Designing a minibinder for a Parcubacteria phosphoribulokinase/uridine kinase domain-containing protein

Target sequence: MDFQDIKFPATLEVTEQTIDISGISDSQKRHYFDFAAEISVFYALQKKPRALVGVCGAAGSGKSVLAEITKYVIRQMGAPFRFEHITLDAFHYTNSYLISHALKDFKGRSDTYDVEKFVDCLKKFKGGEAILFPAYSRKIHEPVESTISIQEEHVLLLVEGQWLLRATGGWGELRKLFDIMYYIDSDADKVRSGVIERHIAGGRNREDAIRQFEKNDLLNYIEITKDSVRADKTLPAYYNL

Starting binder sequence: SSPYTSEETKSMFMRVLSEFLEITGGNLNGPDEEEDELFSSIARKLLKEAGLSEEDNEAETANLLHLFRIYRVKAKMQ

Co-folded model of the target and the binder:
């Protein structure tokens, strides 16, 4: 198989959204292959049946797209393990809980996730247990429980989310659970425009989308860029490839 | 699961790859299925000589073949 023989789909399904990737460059394809190859080699050499890989980055950094593209690349390489993608978004508290705690306007902030449940699930995974992970639905904006069943012995689990490198609160236990942790470096202007457009697509008018970004997402981005512990490697955001 | 350490897997991969390249004259441009079968047959042979059970041999051969598929793509990227 030549590098040019690696097939990339025209579209991806990411949290029930269709994302067009038909225009990715050869440089982007090489990056995605190199990432998939690196984590696959790590799995082969660690000599444990399960590996836990993390991808941390701000909203709009391309974390979920990277995770889903990696699935296609690893599949074409005939991996002797199951590859699965888990999003931190699936561990949000329910909207009902957020409303009752006056947190709904801050969805995405570190205290809107059930970090104890998240840590517990990852510990069970690393312990070799059969486990059910939640997924996230952007159609209803809620976690969907018991969606992703991990029964297999041989699994590479890629977990992505904004807060994986947070040092404080219940998040501080995460770093030692991950066998490899990546951080996607984001441009502030790209985070701003990407998040605002996402809020608009979700039904907000532009004025409200900007207000929501400034009161919540911007503060999260600042905290992530300033207060994260060190990752093992930094990756460029997709728009800088 | 494989009984090999990380270093043992690296060493075995290099041994299997070396024999593969000797047989093929350094050629990686053959049909993938034929190259995979050749690589796997060498791996099974060398792992059996190293004393692995049938089950452990199967697991480590799959592991080494996955590494070979990655190696082959990277070698052609240059």
């Amino acid at each position: 198989m030549d590098f040019q023989d690696i097939k990339f789909p025209a579209t991806l399904e990411v949290t029930e959204q269709t994302i067009d990737i038909s225009g990715i460059s050869d440089s982007q394809k090489r990056h995605y292959f190199d990432f998939a190859a690196e984590i696959s080699v790590f799995y082969a050499l660690q000599k444990k049946p399960r590996a836990l890989v993390g991808v941390c980055g701000a909203a709009g950094s391309g974390k979920s797209v990277l995770a889903e593209i990696t699935k296609y690349v690893i599949r074409q390489m005939g991996a002797p393990f199951r590859f699965e993608h888990i999003t931190l978004d699936a561990f949000h508290y329910t909207n009902s809980y957020l409303i009752s705690h006056a947190l709904k306007d801050f969805k995405g902030r570190s205290d809107t996730y059930d970090v104890e449940k998240f840590v517990d699930c990852l510990k069970k995974f690393k312990g070799g247990e059969a486990i059910l992970f939640p997924a996230y639905s952007r159609k209803i904006h809620e976690p969907v429980e018991s969606t992703i069943s991990i029964q297999e012995e041989h699994v590479l689990l890629l977990v992505e989310g904004q807060w994986l490198l947070r040092a404080t609160g219940g998040w501080g236990e995460l770093r030692k659970l991950f066998d490899i942790m990546y951080y996607i470096d984001s441009d502030a202007d790209k985070v701003r425009s990407g998040v605002i457009e996402r809020h608009i697509a979700g039904g907000r008018n532009r004025e409200d989308a900007i207000r929501q970004f400034e009161k919540n997402d911007l503060l999260n981005y600042i905290e992530i860029t300033k207060d994260s512990v060190r990752a093992d490697k930094t990756l460029p955001a997709y728009y800088n490839l | 699961s494989s009984p090999y350490t990380s270093e043992e897997t690296k060493s075995m991969f290099m041994r299997v790859l070396s024999e593969f390249l000797e047989i093929t004259g350094g050629n990686l441009n053959g049909p993938d299925e034929e190259e995979d079968e050749l690589f796997s047959s060498i791996a099974r042979k060398l792992l059996k000589e190293a004393g692995l059970s049938e089950e452990d041999n199967e697991a480590e051969t799959a592991n080494l073949l996955h590494l070979f598929r990655i190696y082959r793509v990277k070698a052609k990227m240059q």

Nothing here was measured in an experiment: all structures and effects on binding are computational predictions.

Step 1. K74→H appears detrimental to predicted binding. In the starting design, K74 sits on the binder's third helix, lying against target F33 and forming a salt bridge with target D34. Histidine is shorter and mostly uncharged, so it probably cannot do both jobs. The variant has no reliably modelled pose, and the starting sequence remains the working design.

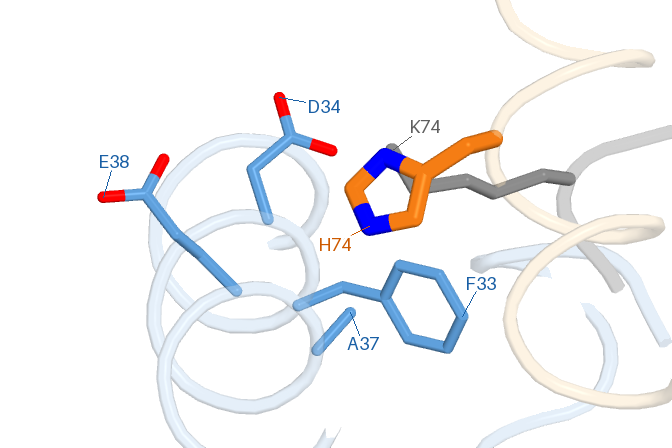
K74→H near target F33, D34, A37 and E38, with the old side chain in gray, the new one in orange and target residues in blue. Each close-up shows one of several predicted models, with close polar atoms joined by dashes; the discussion ignores those that don't recur across predictions.

Step 2. Taken alone, the I70→V variant is predicted to bind less tightly than the working design. Binder I70, also on helix 3, makes a hydrophobic contact with target V41. Valine is one carbon smaller and may leave a gap, though the variant's placement is too uncertain to confirm this. I70 stays.

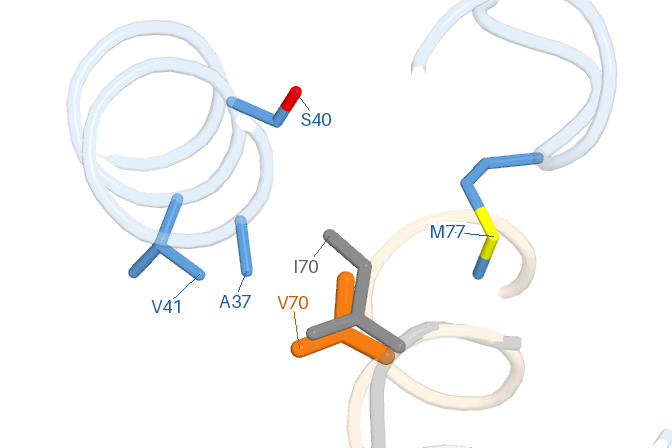
I70→V laid onto the earlier design's pose, with target A37, S40, V41 and M77.

Step 3. Here is what V73→I does to this binder: it lowers predicted affinity. V73 on helix 3 nestles among target M1, F3, F33 and M77. An extra carbon may crowd such an enclosed spot, but no dependable complex emerges to show it. Valine is kept.

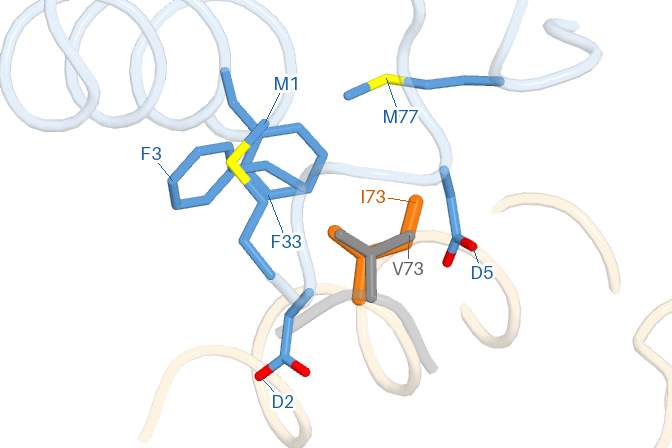
V73→I among target M1, F3, F33 and M77.

Step 4. Introducing K76→Y decreases the binder's computed affinity. K76, near the end of helix 3, rests against target D2. A flexible, positive side chain plausibly suits that acidic neighbor better than a neutral ring does. The tyrosine variant cannot be positioned with confidence and is dropped.

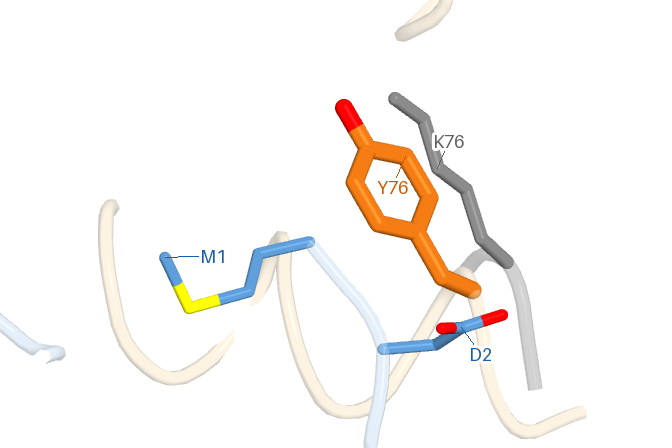
K76→Y beside target M1 and D2.

Step 5. Predicted binding by the S6→L variant trails that of the working design. Binder S6, on helix 1, touches target L45. Leucine might seem a natural partner for another leucine, but the model finds no convincing arrangement for the complex. There may be room here only for a small residue, and serine remains.

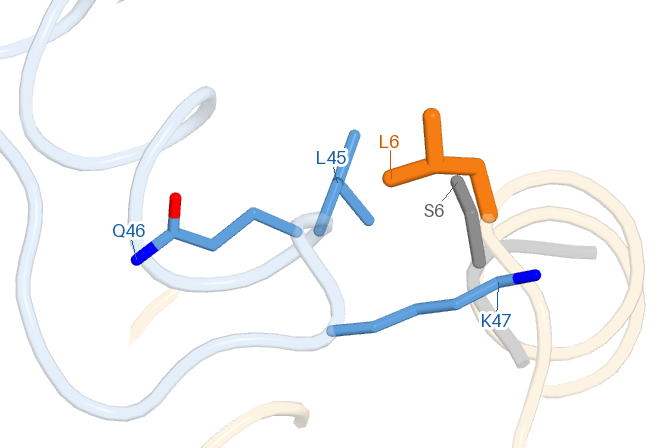
S6→L near target L45, Q46 and K47.

Step 6. N63→R appears inconsequential for predicted binding. N63 on helix 3 contacts target A44 and hydrogen-bonds to its backbone. Arginine keeps the contact but not the bond, and target K47 loses both its hydrogen bond with binder T9 and its salt bridge with binder E60. The contacts do not explain why these losses cost so little. With nothing gained, N63 stays.

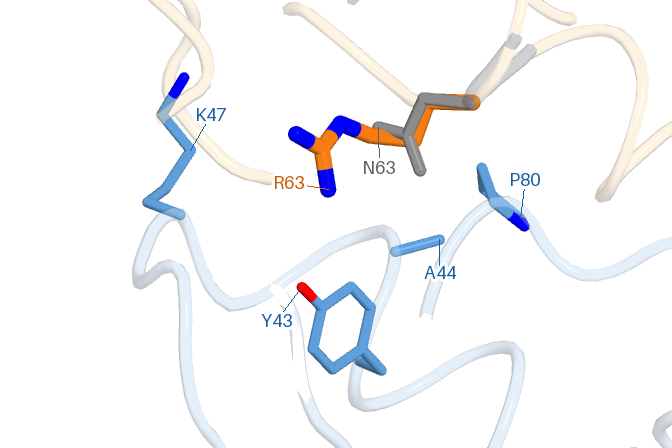
N63→R with target Y43, A44, K47 and P80.

Step 7. On its own, the R72→M variant is expected to bind less tightly than the working design. R72 on helix 3 only grazes target M1, yet replacing it leaves the binding pose unresolved. So faint a contact does not account for the result, although the lost positive charge might matter. Arginine is retained.

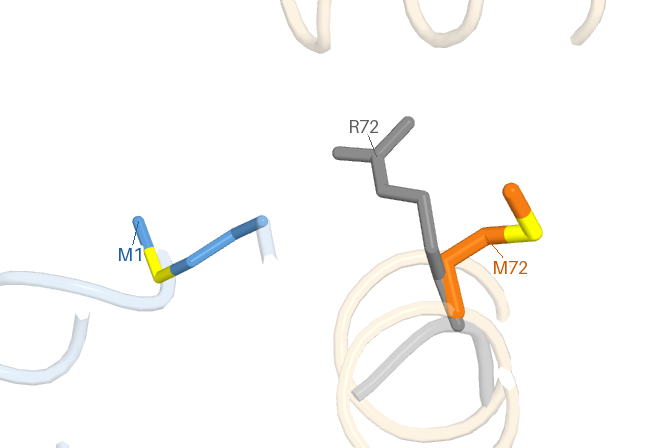
R72→M laid onto the earlier design's pose, beside target M1.

Step 8. Here is the modelled effect of K74→R: it raises affinity. Arginine still lies against target F33 but gives up the salt bridge with D34. Elsewhere, binder K76 gains a salt bridge with target D5 and binder M77 meets target M1, while binder D32 loses its contacts with M1 and binder I70 leaves target V41. This mixed exchange offers no single cause. Together with step 1, it suggests that a long, positive side chain beside F33 matters more than the bridge itself. R74 enters the working design.

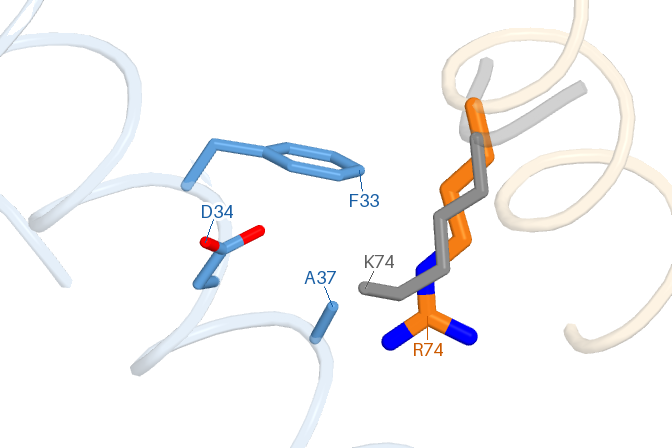
K74→R next to target F33, D34 and A37.

Step 9. Introducing H66→Y greatly increases predicted affinity. H66 on helix 3 contacts target S40, M77, A79 and P80, and hydrogen-bonds to the backbone of that methionine. Tyrosine trades this bond for one with S40, keeps the other contacts and extends to target G78 and F81. Binder N63 also engages target A44 and its backbone, and binder I70 returns to target V41. The larger ring probably fills the space between the target's helix and loop more completely. Y66 is carried forward.

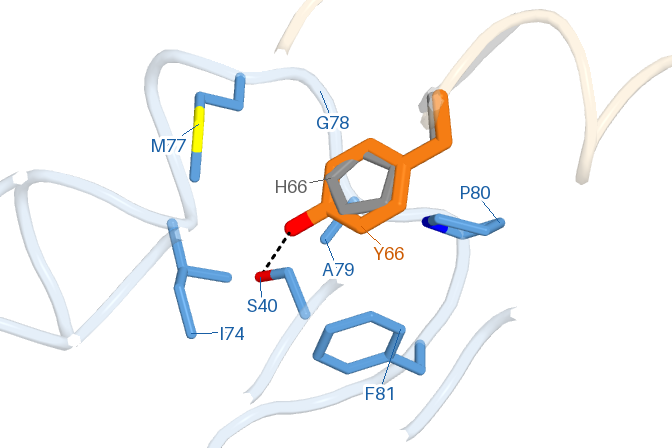
H66→Y with target S40, M77 and the loop from G78 to F81.

Step 10. Computed binding by the P3→S variant surpasses that of the working design. Binder position 3 lies in the loop before helix 1, and neither residue makes a lasting contact with the target, so contacts cannot explain the gain. Removing proline's backbone constraint may let this end of the chain settle differently. S3 is adopted.

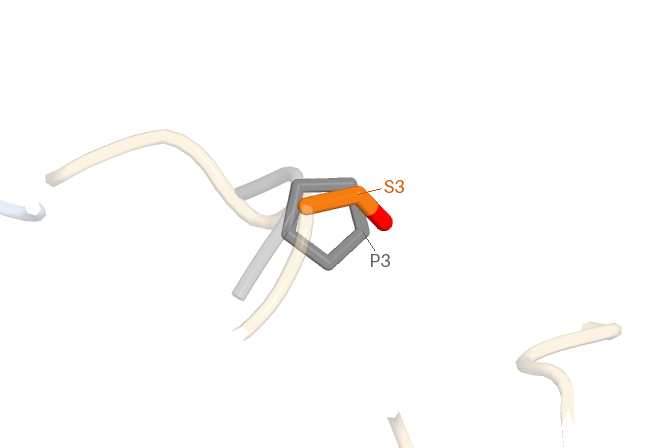
P3→S, with no target residue close enough to be drawn.

Step 11. R72→F appears strongly detrimental to predicted binding. Binder R72 now just brushes target D5. Phenylalanine finds no consistent partner, and the salt bridge between binder K76 and D5 disappears. Both hydrophobic replacements at position 72 fare worse than arginine, which suggests that positive charge helps near the target's acidic N-terminal segment. R72 stays.

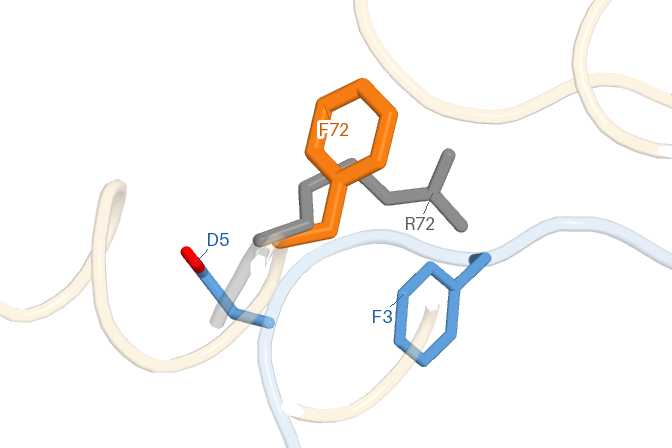
R72→F near target F3 and D5.

Step 12. Taken alone, the R69→K variant is predicted to bind less tightly than the working design. By this stage, R69 on helix 3 hydrogen-bonds to the backbone of target M77 and G78. Lysine loses those bonds and makes only glancing contact with the methionine. Since the charge is unchanged, the likely difference is arginine's broad guanidinium group, which can donate to several backbone oxygens at once. R69 is kept.

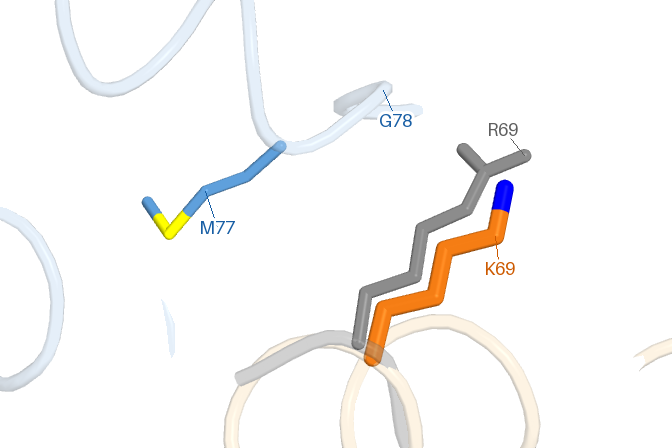
R69→K beside target M77 and G78.

Step 13. Here is what Y66→F does in the model: it leaves affinity about the same. Phenylalanine touches the same target residues as tyrosine but cannot hydrogen-bond to S40, and binder R69 loses its bond to target G78. The gain in step 9 therefore probably owes more to the ring than to its hydroxyl. The working design keeps Y66.

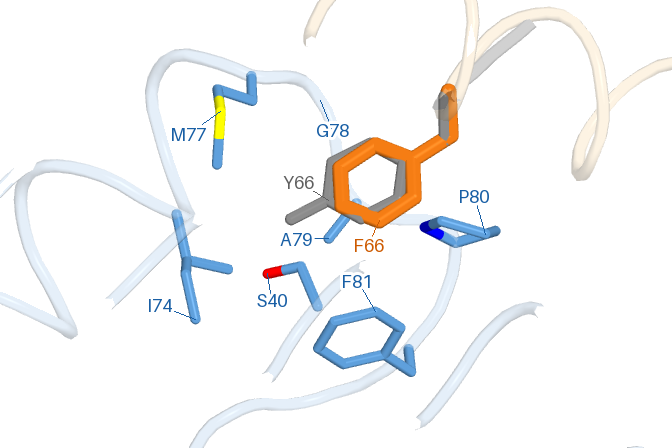
Y66→F with target S40, M77, P80 and F81.

Step 14. Introducing E60→F decreases expected affinity. E60 on helix 3 forms a salt bridge with target K47. Phenylalanine makes no stable contact in its place, and binder T9 also loses its hydrogen bond to K47. Step 6 lost the same interactions without penalty, so they may not be the whole explanation, and a hydrophobic ring left without a partner could add its own cost. E60 remains.

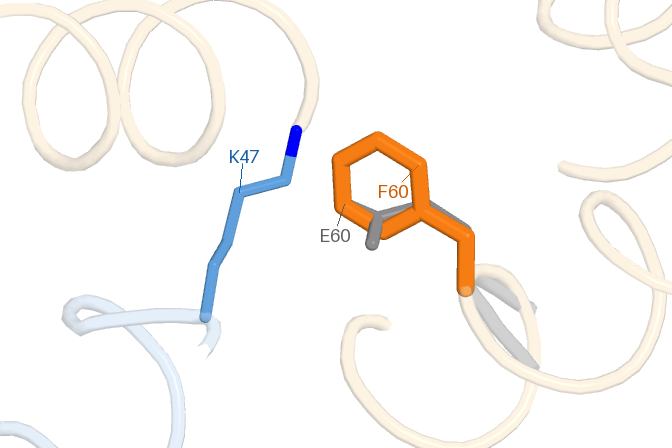
E60→F near target K47.

Step 15. Modelled binding by the N63→T variant exceeds that of the working design. Threonine keeps the contact with target A44 and, like arginine in step 6, gives up the backbone hydrogen bond, which thus seems dispensable. This time the interactions with target K47 survive. A compact side chain with a methyl group may fit better against alanine, though no new contact shows this. T63 joins the working design.

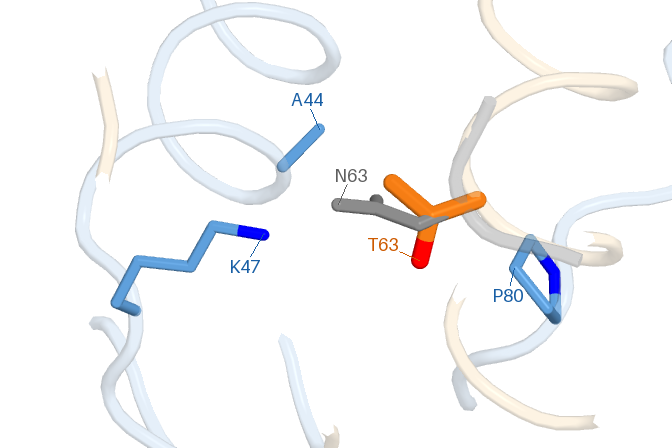
N63→T with target A44, K47 and P80.

Step 16. Y66→R appears highly detrimental to predicted binding. With tyrosine's contacts to target S40 and the stretch from M77 to F81 at stake, the variant yields no trustworthy pose. A flexible, charged side chain is probably a poor substitute for a ring on this largely nonpolar surface. Y66 stays.

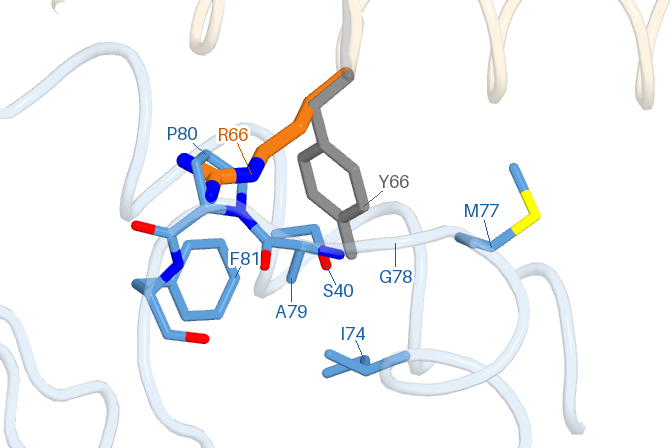
Y66→R laid onto the earlier design's pose, with target S40, M77, P80 and F81.

The best design overall carries P3→S + N63→T + H66→Y + K74→R. It is predicted to bind far better than the starting design, and its interface is modelled with confidence.

Final binder sequence: SSSYTSEETKSMFMRVLSEFLEITGGNLNGPDEEEDELFSSIARKLLKEAGLSEEDNEAETATLLYLFRIYRVRAKMQ

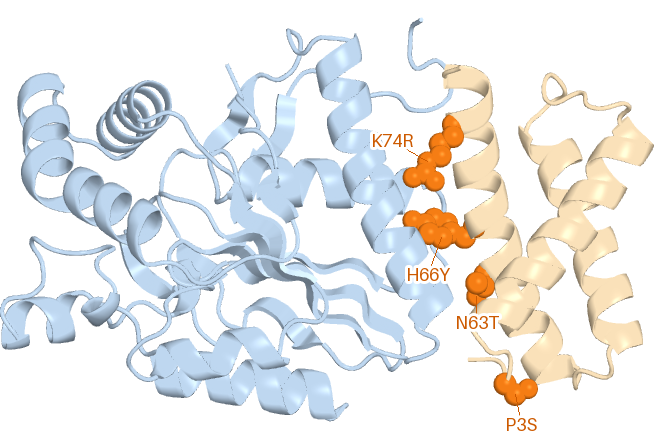
The final complex, with the target in pale blue, the binder in pale orange and the side chains that differ from the start as orange spheres.

For this target, the predictions favor an interface carried mainly by the binder's third helix. Position 66 does best with tyrosine or phenylalanine, set against target S40 and M77 through F81. Around it, compact or hydrophobic binder residues cover the target: T63 at A44, L67 at V41 and A44, I70 at M77, V73 at I6 and F33, and the binder's own M77 at R30 and F33. On helix 1, S6, T9 and K10 meet target L45, and serine is preferred to proline at position 3 in the preceding loop.

The predictions also favor particular charged residues on the binder: arginine at 69 for the backbone of target M77 and G78, arginine at 74 against F33, R72 and K76 near D5, and E60 opposite K47. They disfavor arginine at 66, hydrophobic or aromatic replacements at 60, 72 and 76, and leucine at 6. Even conservative changes fare worse at some positions, including lysine at 69, valine at 70 and isoleucine at 73, as does histidine at 74.